Student: The target is a YrdC-like domain-containing protein from Bacteroidota, and the binder is a minibinder of 70 residues. These are the sequences at the outset.
Target sequence: MLIKFNHIKDLSDARYASAAMAEWIGFSVGELPIQQVQEIVGWCAGPKITLEVGNTDTLETVQSWCTLLPVEAIECPQEDVDFWKQQLLAEYQYILNTSGNQSIALGDPNITINKVNPAVQSPSDIKALNPVAISLDCEKDMVVGMKNYDLWNDLLETLEIW
Starting binder: DEEEEIDELYELLEEFKNAKGKKKRKKIKKKLIKKLIEFIVNLPDDYGDDDLKKLFKEILKELRKEEEKQ

Computed backbone of the complex, before any changes:
């Protein structure tokens, strides 16, 4: 099973994602200072770096982040993919955000990524979905404080990720 | 003690690298991941030990080599 961590905001979440053998770790363009993102990425080995881009992000800013970080995938709304493919100077993998709680990592084959929330979904209920890949939002973590990973630990142990 | 935790990580890494058979390597892998989460993940952001950062990345690279083998 593949795992993506969305909206990394601090070093602890990035370290967790790396130790949990995540396939992807995601940063939103402009959410953190680029120097902080560079420091965080410097701790990571293994996960693919994804960059989430929205319709309010300028091409200049997005291209600057793609140059300064080892970005492997662009995550964007499904309707924006052709725009970014044509505008960006390098070729990337693409993760398409669809309506609802799903994303599609384009590839051969495509991978559907189901966003889950362990604060309101039990590990058993998530396992019952039989997902190929899941994603976790760092912003929607219901755990008090950034250092309590009990809900994620319980989920990932139930899913037999390690 | 931080030095004891670091020494334990080095020992687990060597045990993992020397383990024979997928079942034994998988058991040691679980111990390594749990130890990383318990010790390194929650370290302060300003904990600036370049040796620890290097160790963390080395452990992760070794764990992923096993996942990529056929």
């Amino acid at each position: 099973m593949l795992i993506k961590f969305n909206h990394i905001k601090d070093l602890s979440d990035a370290r967790y994602a790396s130790a949990a053998m995540a396939e992807w770790i995601g940063f939103s363009v402009g959410e953190l200072p680029i120097q902080q993102v560079q420091e965080i990425v410097g701790w990571c080995a293994g996960p693919k770096i994804t960059l989430e881009v929205g319709n309010t992000d300028t091409l200049e800013t997005v291209q600057s982040w793609c140059t300064l970080l080892p970005v492997e995938a662009i995550e964007c709304p499904q309707e924006d993919v052709d725009f970014w493919k044509q505008q960006l100077l390098a070729e990337y993998q693409y993760i398409l955000n669809t309506s609802g709680n799903q994303s599609i990592a384009l590839g051969d084959p495509n991978i559907t990524i189901n966003k889950v929330n362990p604060a309101v979904q039990s590990p058993s209920d998530i396992k019952a979905l039989n997902p190929v890949a899941i994603s976790l939002d760092c912003e929607k973590d219901m755990v008090v404080g950034m250092k309590n990973y009990d809900l994620w630990n319980d989920l990932l142990e139930t899913l037999e990720i390690w | 003690d931080e030095e004891e935790e670091i020494d334990e990580l080095y020992e687990l890494l060597e045990e993992f690298k020397n383990a024979k058979g997928k079942k034994k390597r998988k058991k040691i892998k679980k111990k390594l991941i749990k130890k990383l989460i318990e010790f390194i993940v929650n370290l302060p952001d300003d904990y600036g030990d370049d040796d620890l950062k290097k160790l963390f990345k080395e452990i992760l690279k070794e764990l992923r080599k096993e996942e990529e083998k056929q």
How does the starting design sit on the target?

Tutor: It uses its second and third helices and the loop between them. On helix 2, the binder's Lys30, Ile33 and Ile37 lie against the target's Trp162, and Leu36 meets the target's Ala19. On helix 3, the binder's Phe56 covers the target's Arg15, Ser18 and Trp43, while Leu60 and Leu63 reach the target's Ala45 and Met21. All of this is computed, not measured: the structures are models, and each effect is judged by how a structure prediction model rates the interface.

Student: The first candidate is R64Y, on helix 3. What does the binder's Arg64 do before the edit?

Tutor: It packs against the target's Met21 and Gly46, and its side chain hydrogen-bonds to the backbone of the target's Ala22. The edit is predicted to be beneficial, so the template now carries Tyr64. The tyrosine keeps that hydrogen bond and also covers the target's Ala22 and Pro47. Probably an aromatic ring suits this largely nonpolar patch better than a charged chain.

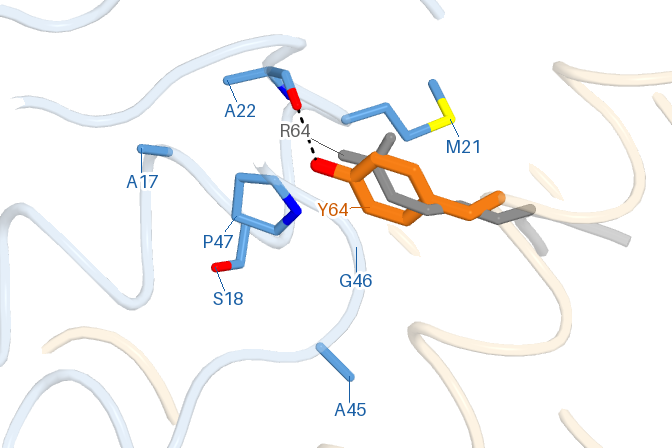
Close-up of R64Y near the target's Met21, Ala22, Gly46 and Pro47, with the old side chain gray, the new one orange and the target's residues blue. Throughout, dashed lines are the polar contacts of just the one model drawn; the text goes by what most predictions agree on, which may be fewer bonds.

Student: Next is V41I/D45K. Val41 ends helix 2 and Asp45 is in the loop after it. What are they touching?

Tutor: The binder's Val41 packs on the target's Ser12, Arg15, Tyr16 and Tyr149, with backbone hydrogen bonds to Ser12 and Arg15. Asp45 rests on the target's Leu11. Together the edits are predicted to bind better, and both join the template. Ile41 now sits on the target's two tyrosines, while Lys45 forms a salt bridge with the target's Asp141 and a backbone hydrogen bond with Ser12. The new charge pairing may contribute, but neither edit can be credited alone.

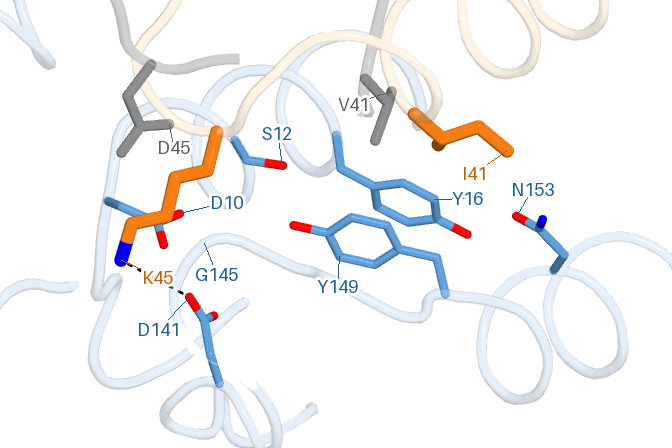
Close-up of V41I/D45K, with the old binder laid onto the new pose, near the target's Asp10, Ser12, Tyr16, Asp141 and Tyr149.

Student: What about E67K, near the end of helix 3?

Tutor: The template's Glu67 has no steady contact with the target. This edit is expected to reduce affinity, so Glu67 stays. That is surprising locally, because Lys67 packs on the target's Met21 and forms a salt bridge with the target's Glu23. Elsewhere, the hydrogen bonds from the binder's Lys30 and Pro44 disappear, but the contacts don't show why the balance tips this way.

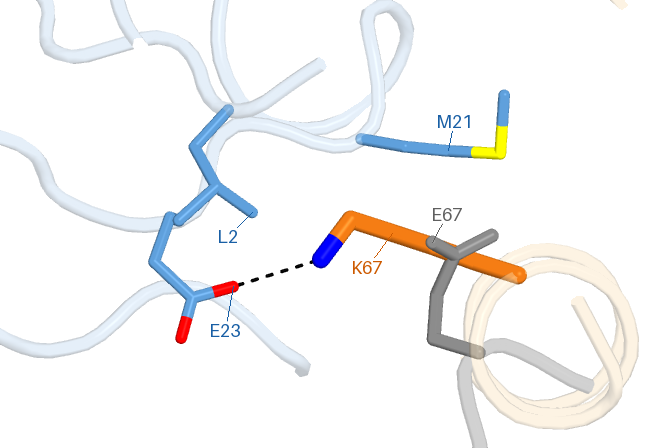
Close-up of E67K near the target's Leu2, Met21 and Glu23.

Student: Now P44Q, in the loop. Proline has no side-chain polarity to offer, so what does it do here?

Tutor: The backbone of the binder's Pro44 hydrogen-bonds to the target's Arg15. The candidate is predicted to bind worse, and the template keeps proline. Gln44 retains that bond, packs on the target's Met146 and adds a side-chain hydrogen bond to the backbone of Lys147. Meanwhile, the binder's Lys45 and Tyr47 lose their backbone hydrogen bonds to the target. With gains and losses side by side, the contacts give no clear explanation.

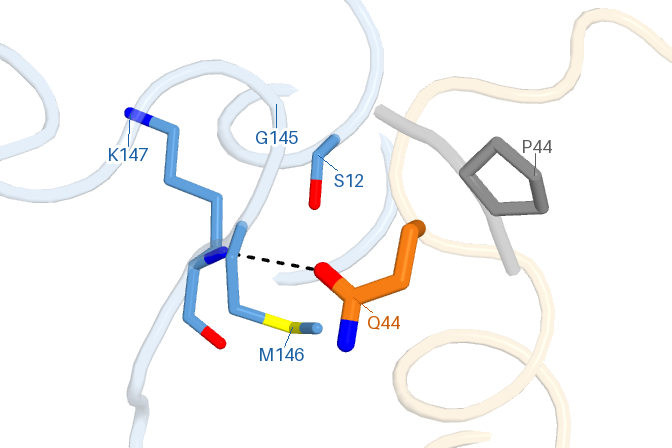
Close-up of P44Q near the target's Ser12, Gly145, Met146 and Lys147.

Student: K23E reverses a charge early in helix 2. Does the target feel it?

Tutor: The binder's Lys23 has no steady contact with the target. The edit is predicted to be neutral, and the template stays as it is. Glu23 makes no steady contact either, so the side chain is probably too remote for its charge to matter much.

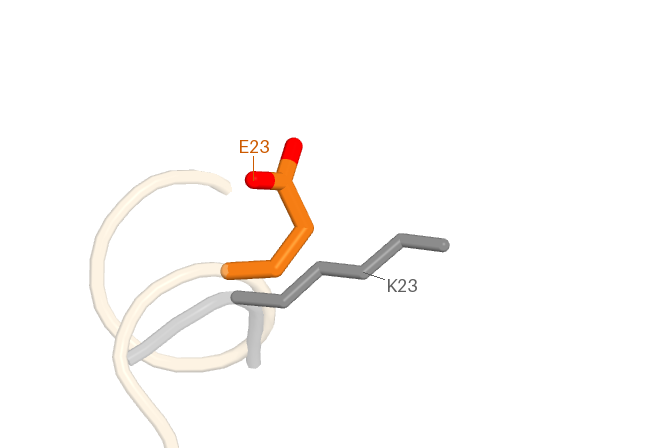
Close-up of K23E, where no target residue is close enough to be drawn.

Student: Then D46S, a smaller and uncharged residue in the loop?

Tutor: The binder's Asp46 only grazes the target's Asp10 and Leu11. Even so, the edit is predicted to be strongly deleterious, and Asp46 stays. Ser46 is just as peripheral, now skimming Leu11 and Trp43. Some contacts of the binder's Lys30, Ile41 and Lys45 are lost, but such light contact at position 46 itself doesn't account for so large an effect.

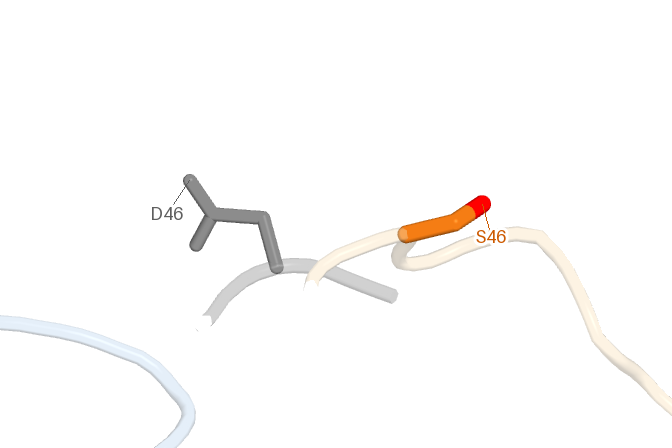
Close-up of D46S, with the old binder laid onto the new pose and no target residue close enough to be drawn.

Student: P44Q returns in I40V/P44Q. What does Ile40 contribute?

Tutor: The binder's Ile40, on helix 2, packs on the target's Arg15, and Pro44 makes the backbone bond described earlier. The pair is predicted to be neutral, so the template is unchanged. Val40 still packs on Arg15, and Gln44 again bonds to the backbone of the target's Lys147, though Lys45 loses its salt bridge. Perhaps I40V offsets the cost of P44Q, but it isn't tested alone.

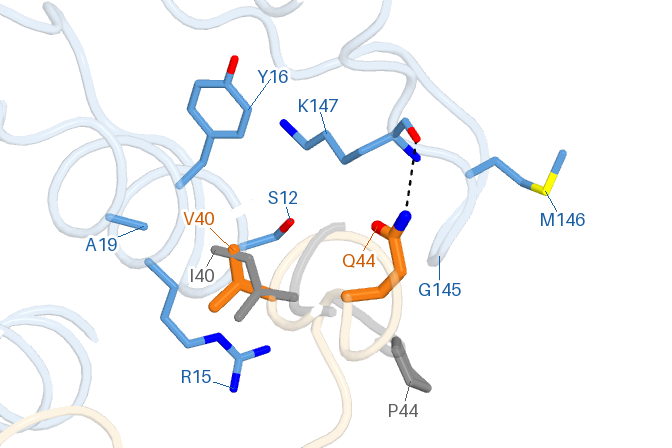
Close-up of I40V/P44Q near the target's Ser12, Arg15, Met146 and Lys147.

Student: K30V puts a short nonpolar side chain next to the target's Trp162. What is given up?

Tutor: The binder's Lys30 packs on that tryptophan and hydrogen-bonds through its side chain to the backbone of the target's Glu160. The edit is expected to reduce affinity, so lysine remains. Val30 still packs on Trp162 but cannot make the hydrogen bond, and that loss is the likely reason.

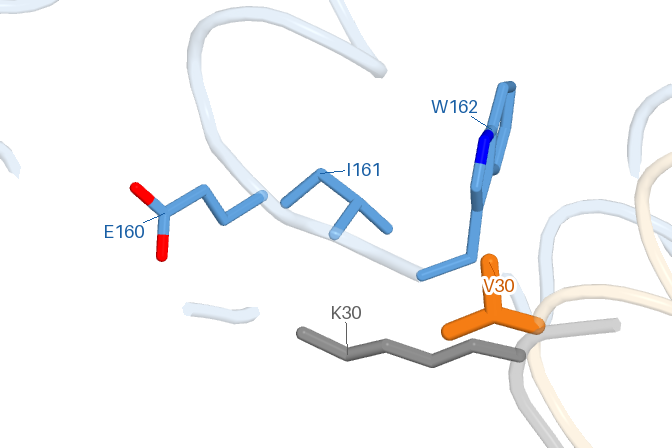
Close-up of K30V near the target's Glu160, Ile161 and Trp162.

Student: And L43M/D46N, both in the loop?

Tutor: The binder's Leu43 packs on the target's Arg15, while Asp46 has its slight contact with Asp10 and Leu11. The candidate is predicted to bind more weakly, and neither edit is kept. Met43 hardly meets Arg15, and Pro44 loses its backbone bond to the same residue. Asn46, like Ser46 before it, lacks the aspartate's negative charge. That may matter, but the pairing leaves the blame open.

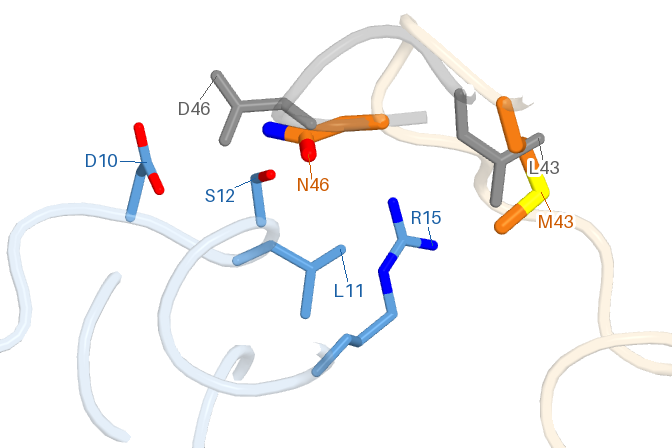
Close-up of L43M/D46N near the target's Asp10, Leu11, Ser12 and Arg15.

Student: I37V/F56Y trims one nonpolar residue and adds a hydroxyl to another. What do the originals hold?

Tutor: The binder's Ile37 packs on the target's Tyr16, Ala19 and Trp162, and Phe56 on Arg15, Ser18 and Trp43. Together the edits are predicted to be strongly deleterious, and the template keeps both originals. Val37 holds on to Trp162 only, which fits its smaller size. Tyr56 keeps its packing and gains a hydrogen bond to the backbone of Arg15, so the contacts point more to position 37, without proving it.

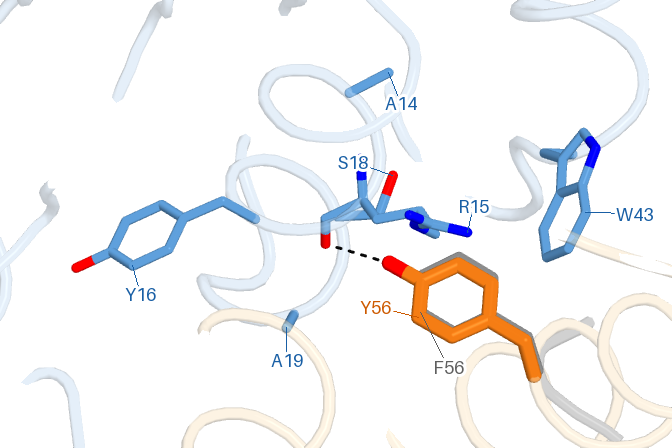
Close-up of F56Y, from the candidate I37V/F56Y, near the target's Arg15, Tyr16, Ser18 and Trp43.

Student: I33L/D49F looks milder at position 33, where only the side chain's branching changes. How does it do?

Tutor: The binder's Ile33 packs on the target's Met21 and Trp162, and Asp49, in the loop, just brushes Trp43. The pair is predicted to bind far worse, and the template stands. Leu33 keeps Met21 but loses Trp162, and Phe49 gains no firm contact. The different shape of leucine may cost the tryptophan contact, though D49F could share the blame.

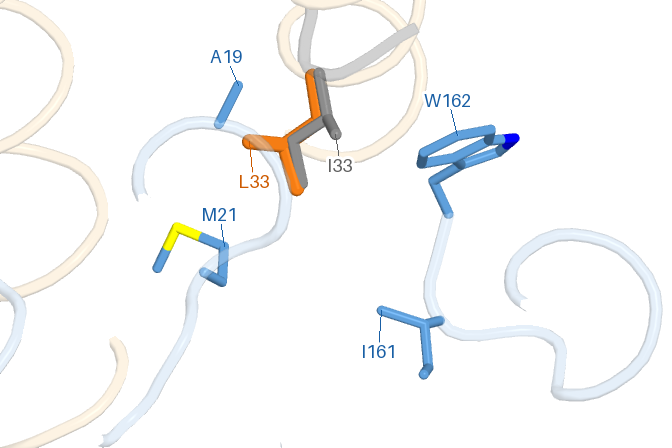
Close-up of I33L, from the candidate I33L/D49F, near the target's Ala19, Met21, Ile161 and Trp162.

Student: K34M/K53I replaces two lysines with nonpolar residues. What were they doing?

Tutor: The binder's Lys34 packs on the target's Trp162, and Lys53 on Gly42 and Trp43. This candidate is expected to reduce affinity greatly, so both lysines stay. The model doesn't settle on a trustworthy placement for the new binder, so its contacts can't be read and no reason can be drawn from them.

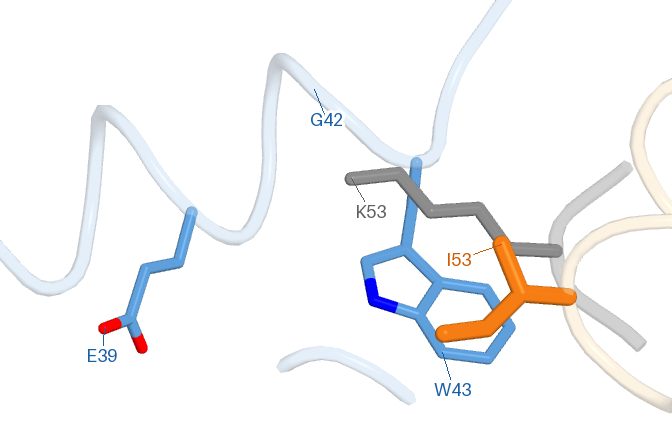
Close-up of K53I, from the candidate K34M/K53I, near the target's Glu39, Gly42 and Trp43.

Student: Back to position 30 with K30W. Could a large ring stack up better against the target's Trp162?

Tutor: Lysine there combines packing on Trp162 with its bond to the backbone of Glu160. The tryptophan is predicted to be deleterious, and Lys30 is retained. Trp30 still packs on Trp162 and bonds to that residue's backbone instead, but the binder's Lys34 loses its own packing there. As with valine, the lysine's bond to Glu160 is gone, which may be the common cost.

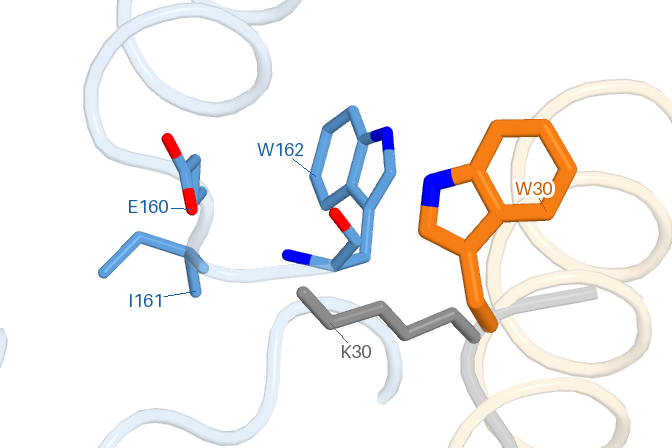
Close-up of K30W near the target's Glu160, Ile161 and Trp162.

Student: I33E/L63M introduces a charge at position 33. What surrounds these two?

Tutor: The binder's Ile33 touches the target's Met21 and Trp162, and Leu63 also packs on Met21. The pair is predicted to bind far more weakly, and the template is unchanged. Glu33 loses Trp162, while Met63 keeps its contact. A charged group is probably a poor fit among nonpolar neighbors, though the edits aren't separated.

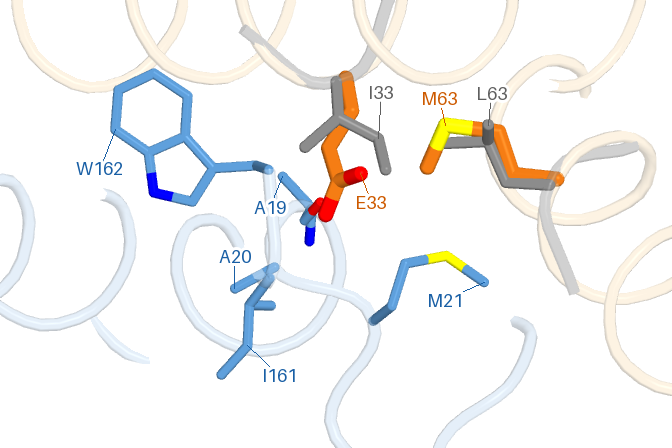
Close-up of I33E/L63M near the target's Ala19, Met21, Ile161 and Trp162.

Student: D49E/F56Y brings the tyrosine back with a different partner. Does it fare differently?

Tutor: The binder's Asp49 barely meets the target's Trp43, and Phe56 packs on Arg15, Ser18 and Trp43. The candidate is predicted to bind worse, so phenylalanine stays. Tyr56 again bonds to the backbone of Arg15, but loses Ser18, and Glu49 has no steady contact. In neither pairing does the extra hydrogen bond bring a predicted gain; a hydroxyl may be unwelcome here.

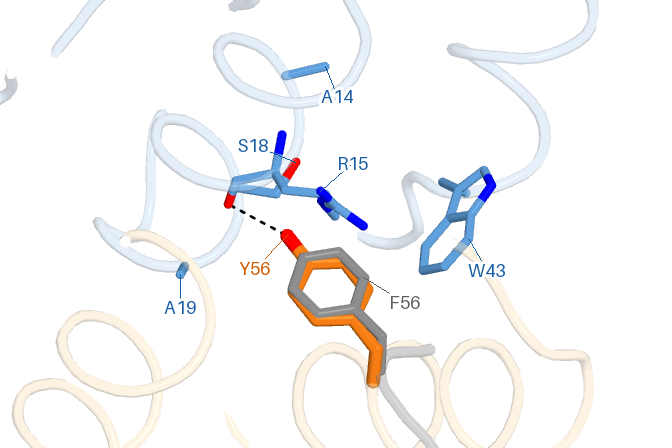
Close-up of F56Y, from the candidate D49E/F56Y, near the target's Arg15, Ser18 and Trp43.

Student: Y47H, in the loop: does the ring matter?

Tutor: The listed contact of the binder's Tyr47 comes from its backbone, a hydrogen bond to the target's Arg15. The edit is predicted to be neutral, and the template keeps tyrosine. His47 loses that bond and only skims the target's Leu11 and Trp43, so the bond probably counts for little.

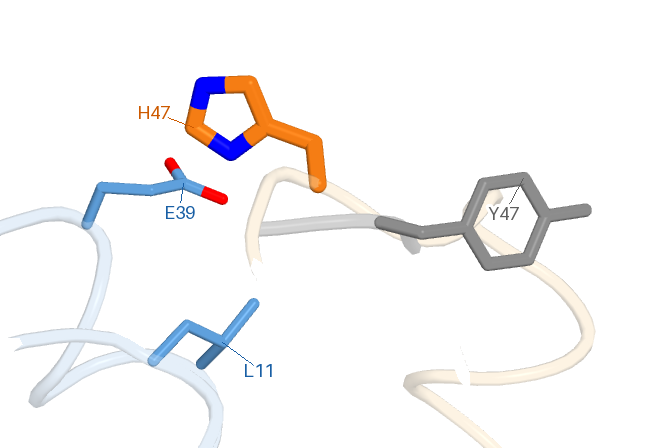
Close-up of Y47H near the target's Leu11 and Glu39.

Student: E3K/K45D puts the original aspartate back at position 45. What is at stake?

Tutor: The binder's Glu3, on helix 1, has no steady contact, whereas Lys45 has its salt bridge with the target's Asp141 and its backbone bond with Ser12. The pair is predicted to be neutral, so neither edit is adopted. Asp45 makes only glancing contacts, and Lys3 none that are steady. The salt bridge may therefore be worth little, unless E3K masks a loss.

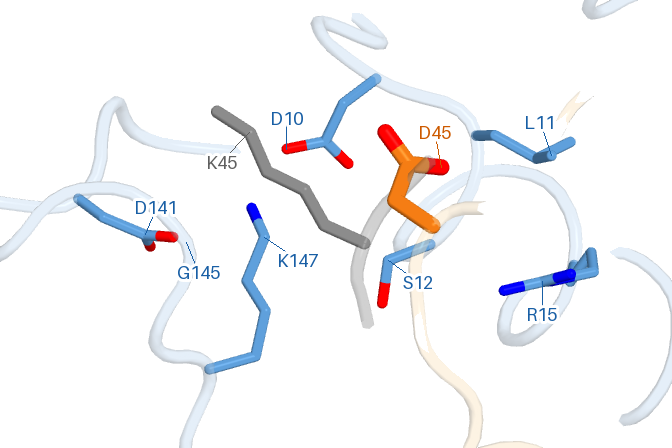
Close-up of K45D, from the candidate E3K/K45D, near the target's Asp10, Ser12, Arg15, Asp141 and Gly145.

Student: Which design comes out on top?

Tutor: With every candidate now covered, it is the template carrying R64Y/V41I/D45K, predicted to bind far more tightly than the starting design.
Final binder: DEEEEIDELYELLEEFKNAKGKKKRKKIKKKLIKKLIEFIINLPKDYGDDDLKKLFKEILKELYKEEEKQ

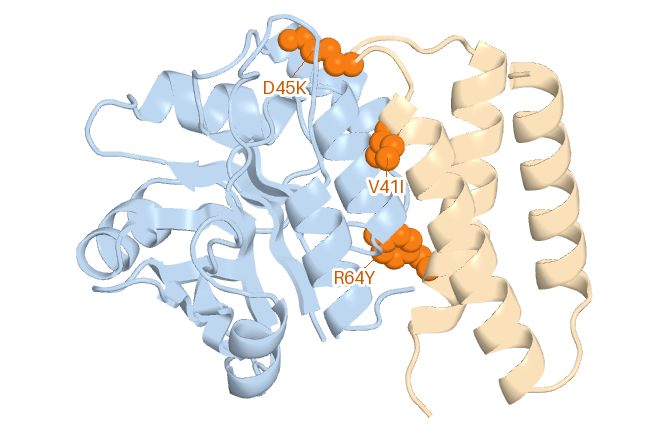
The whole final complex, with the target pale blue, the binder pale orange and the side chains that differ from the start as orange spheres.

Student: So what does this target want from a binder?

Tutor: The predictions favor a nonpolar face on helix 2 that meets the target's Trp162, Tyr16, Ala19 and Met21. Isoleucine is the best residue seen at positions 33 and 37, though the alternatives came only in pairs. Position 30 wants a long, positively charged side chain that packs on Trp162 and reaches the backbone of Glu160; valine and tryptophan both fall short.

On helix 3, position 64 favors an aromatic residue that can also hydrogen-bond, and position 56 seems to favor plain phenylalanine over tyrosine. Lysines at 34 and 53 look worth keeping, but they were replaced only together. In the loop, keep Asp46, although its contacts don't explain its value, and treat Pro44 with care, since glutamine is unfavorable alone yet neutral beside I40V. Ile41 and Lys45 arrived together, and the later aspartate result leaves the lysine's share uncertain.

Avoid a charge at position 33, and don't count on an added contact to help: E67K gains a salt bridge and is still predicted to bind worse. Positions 23 and 47 look tolerant of the single edits tried.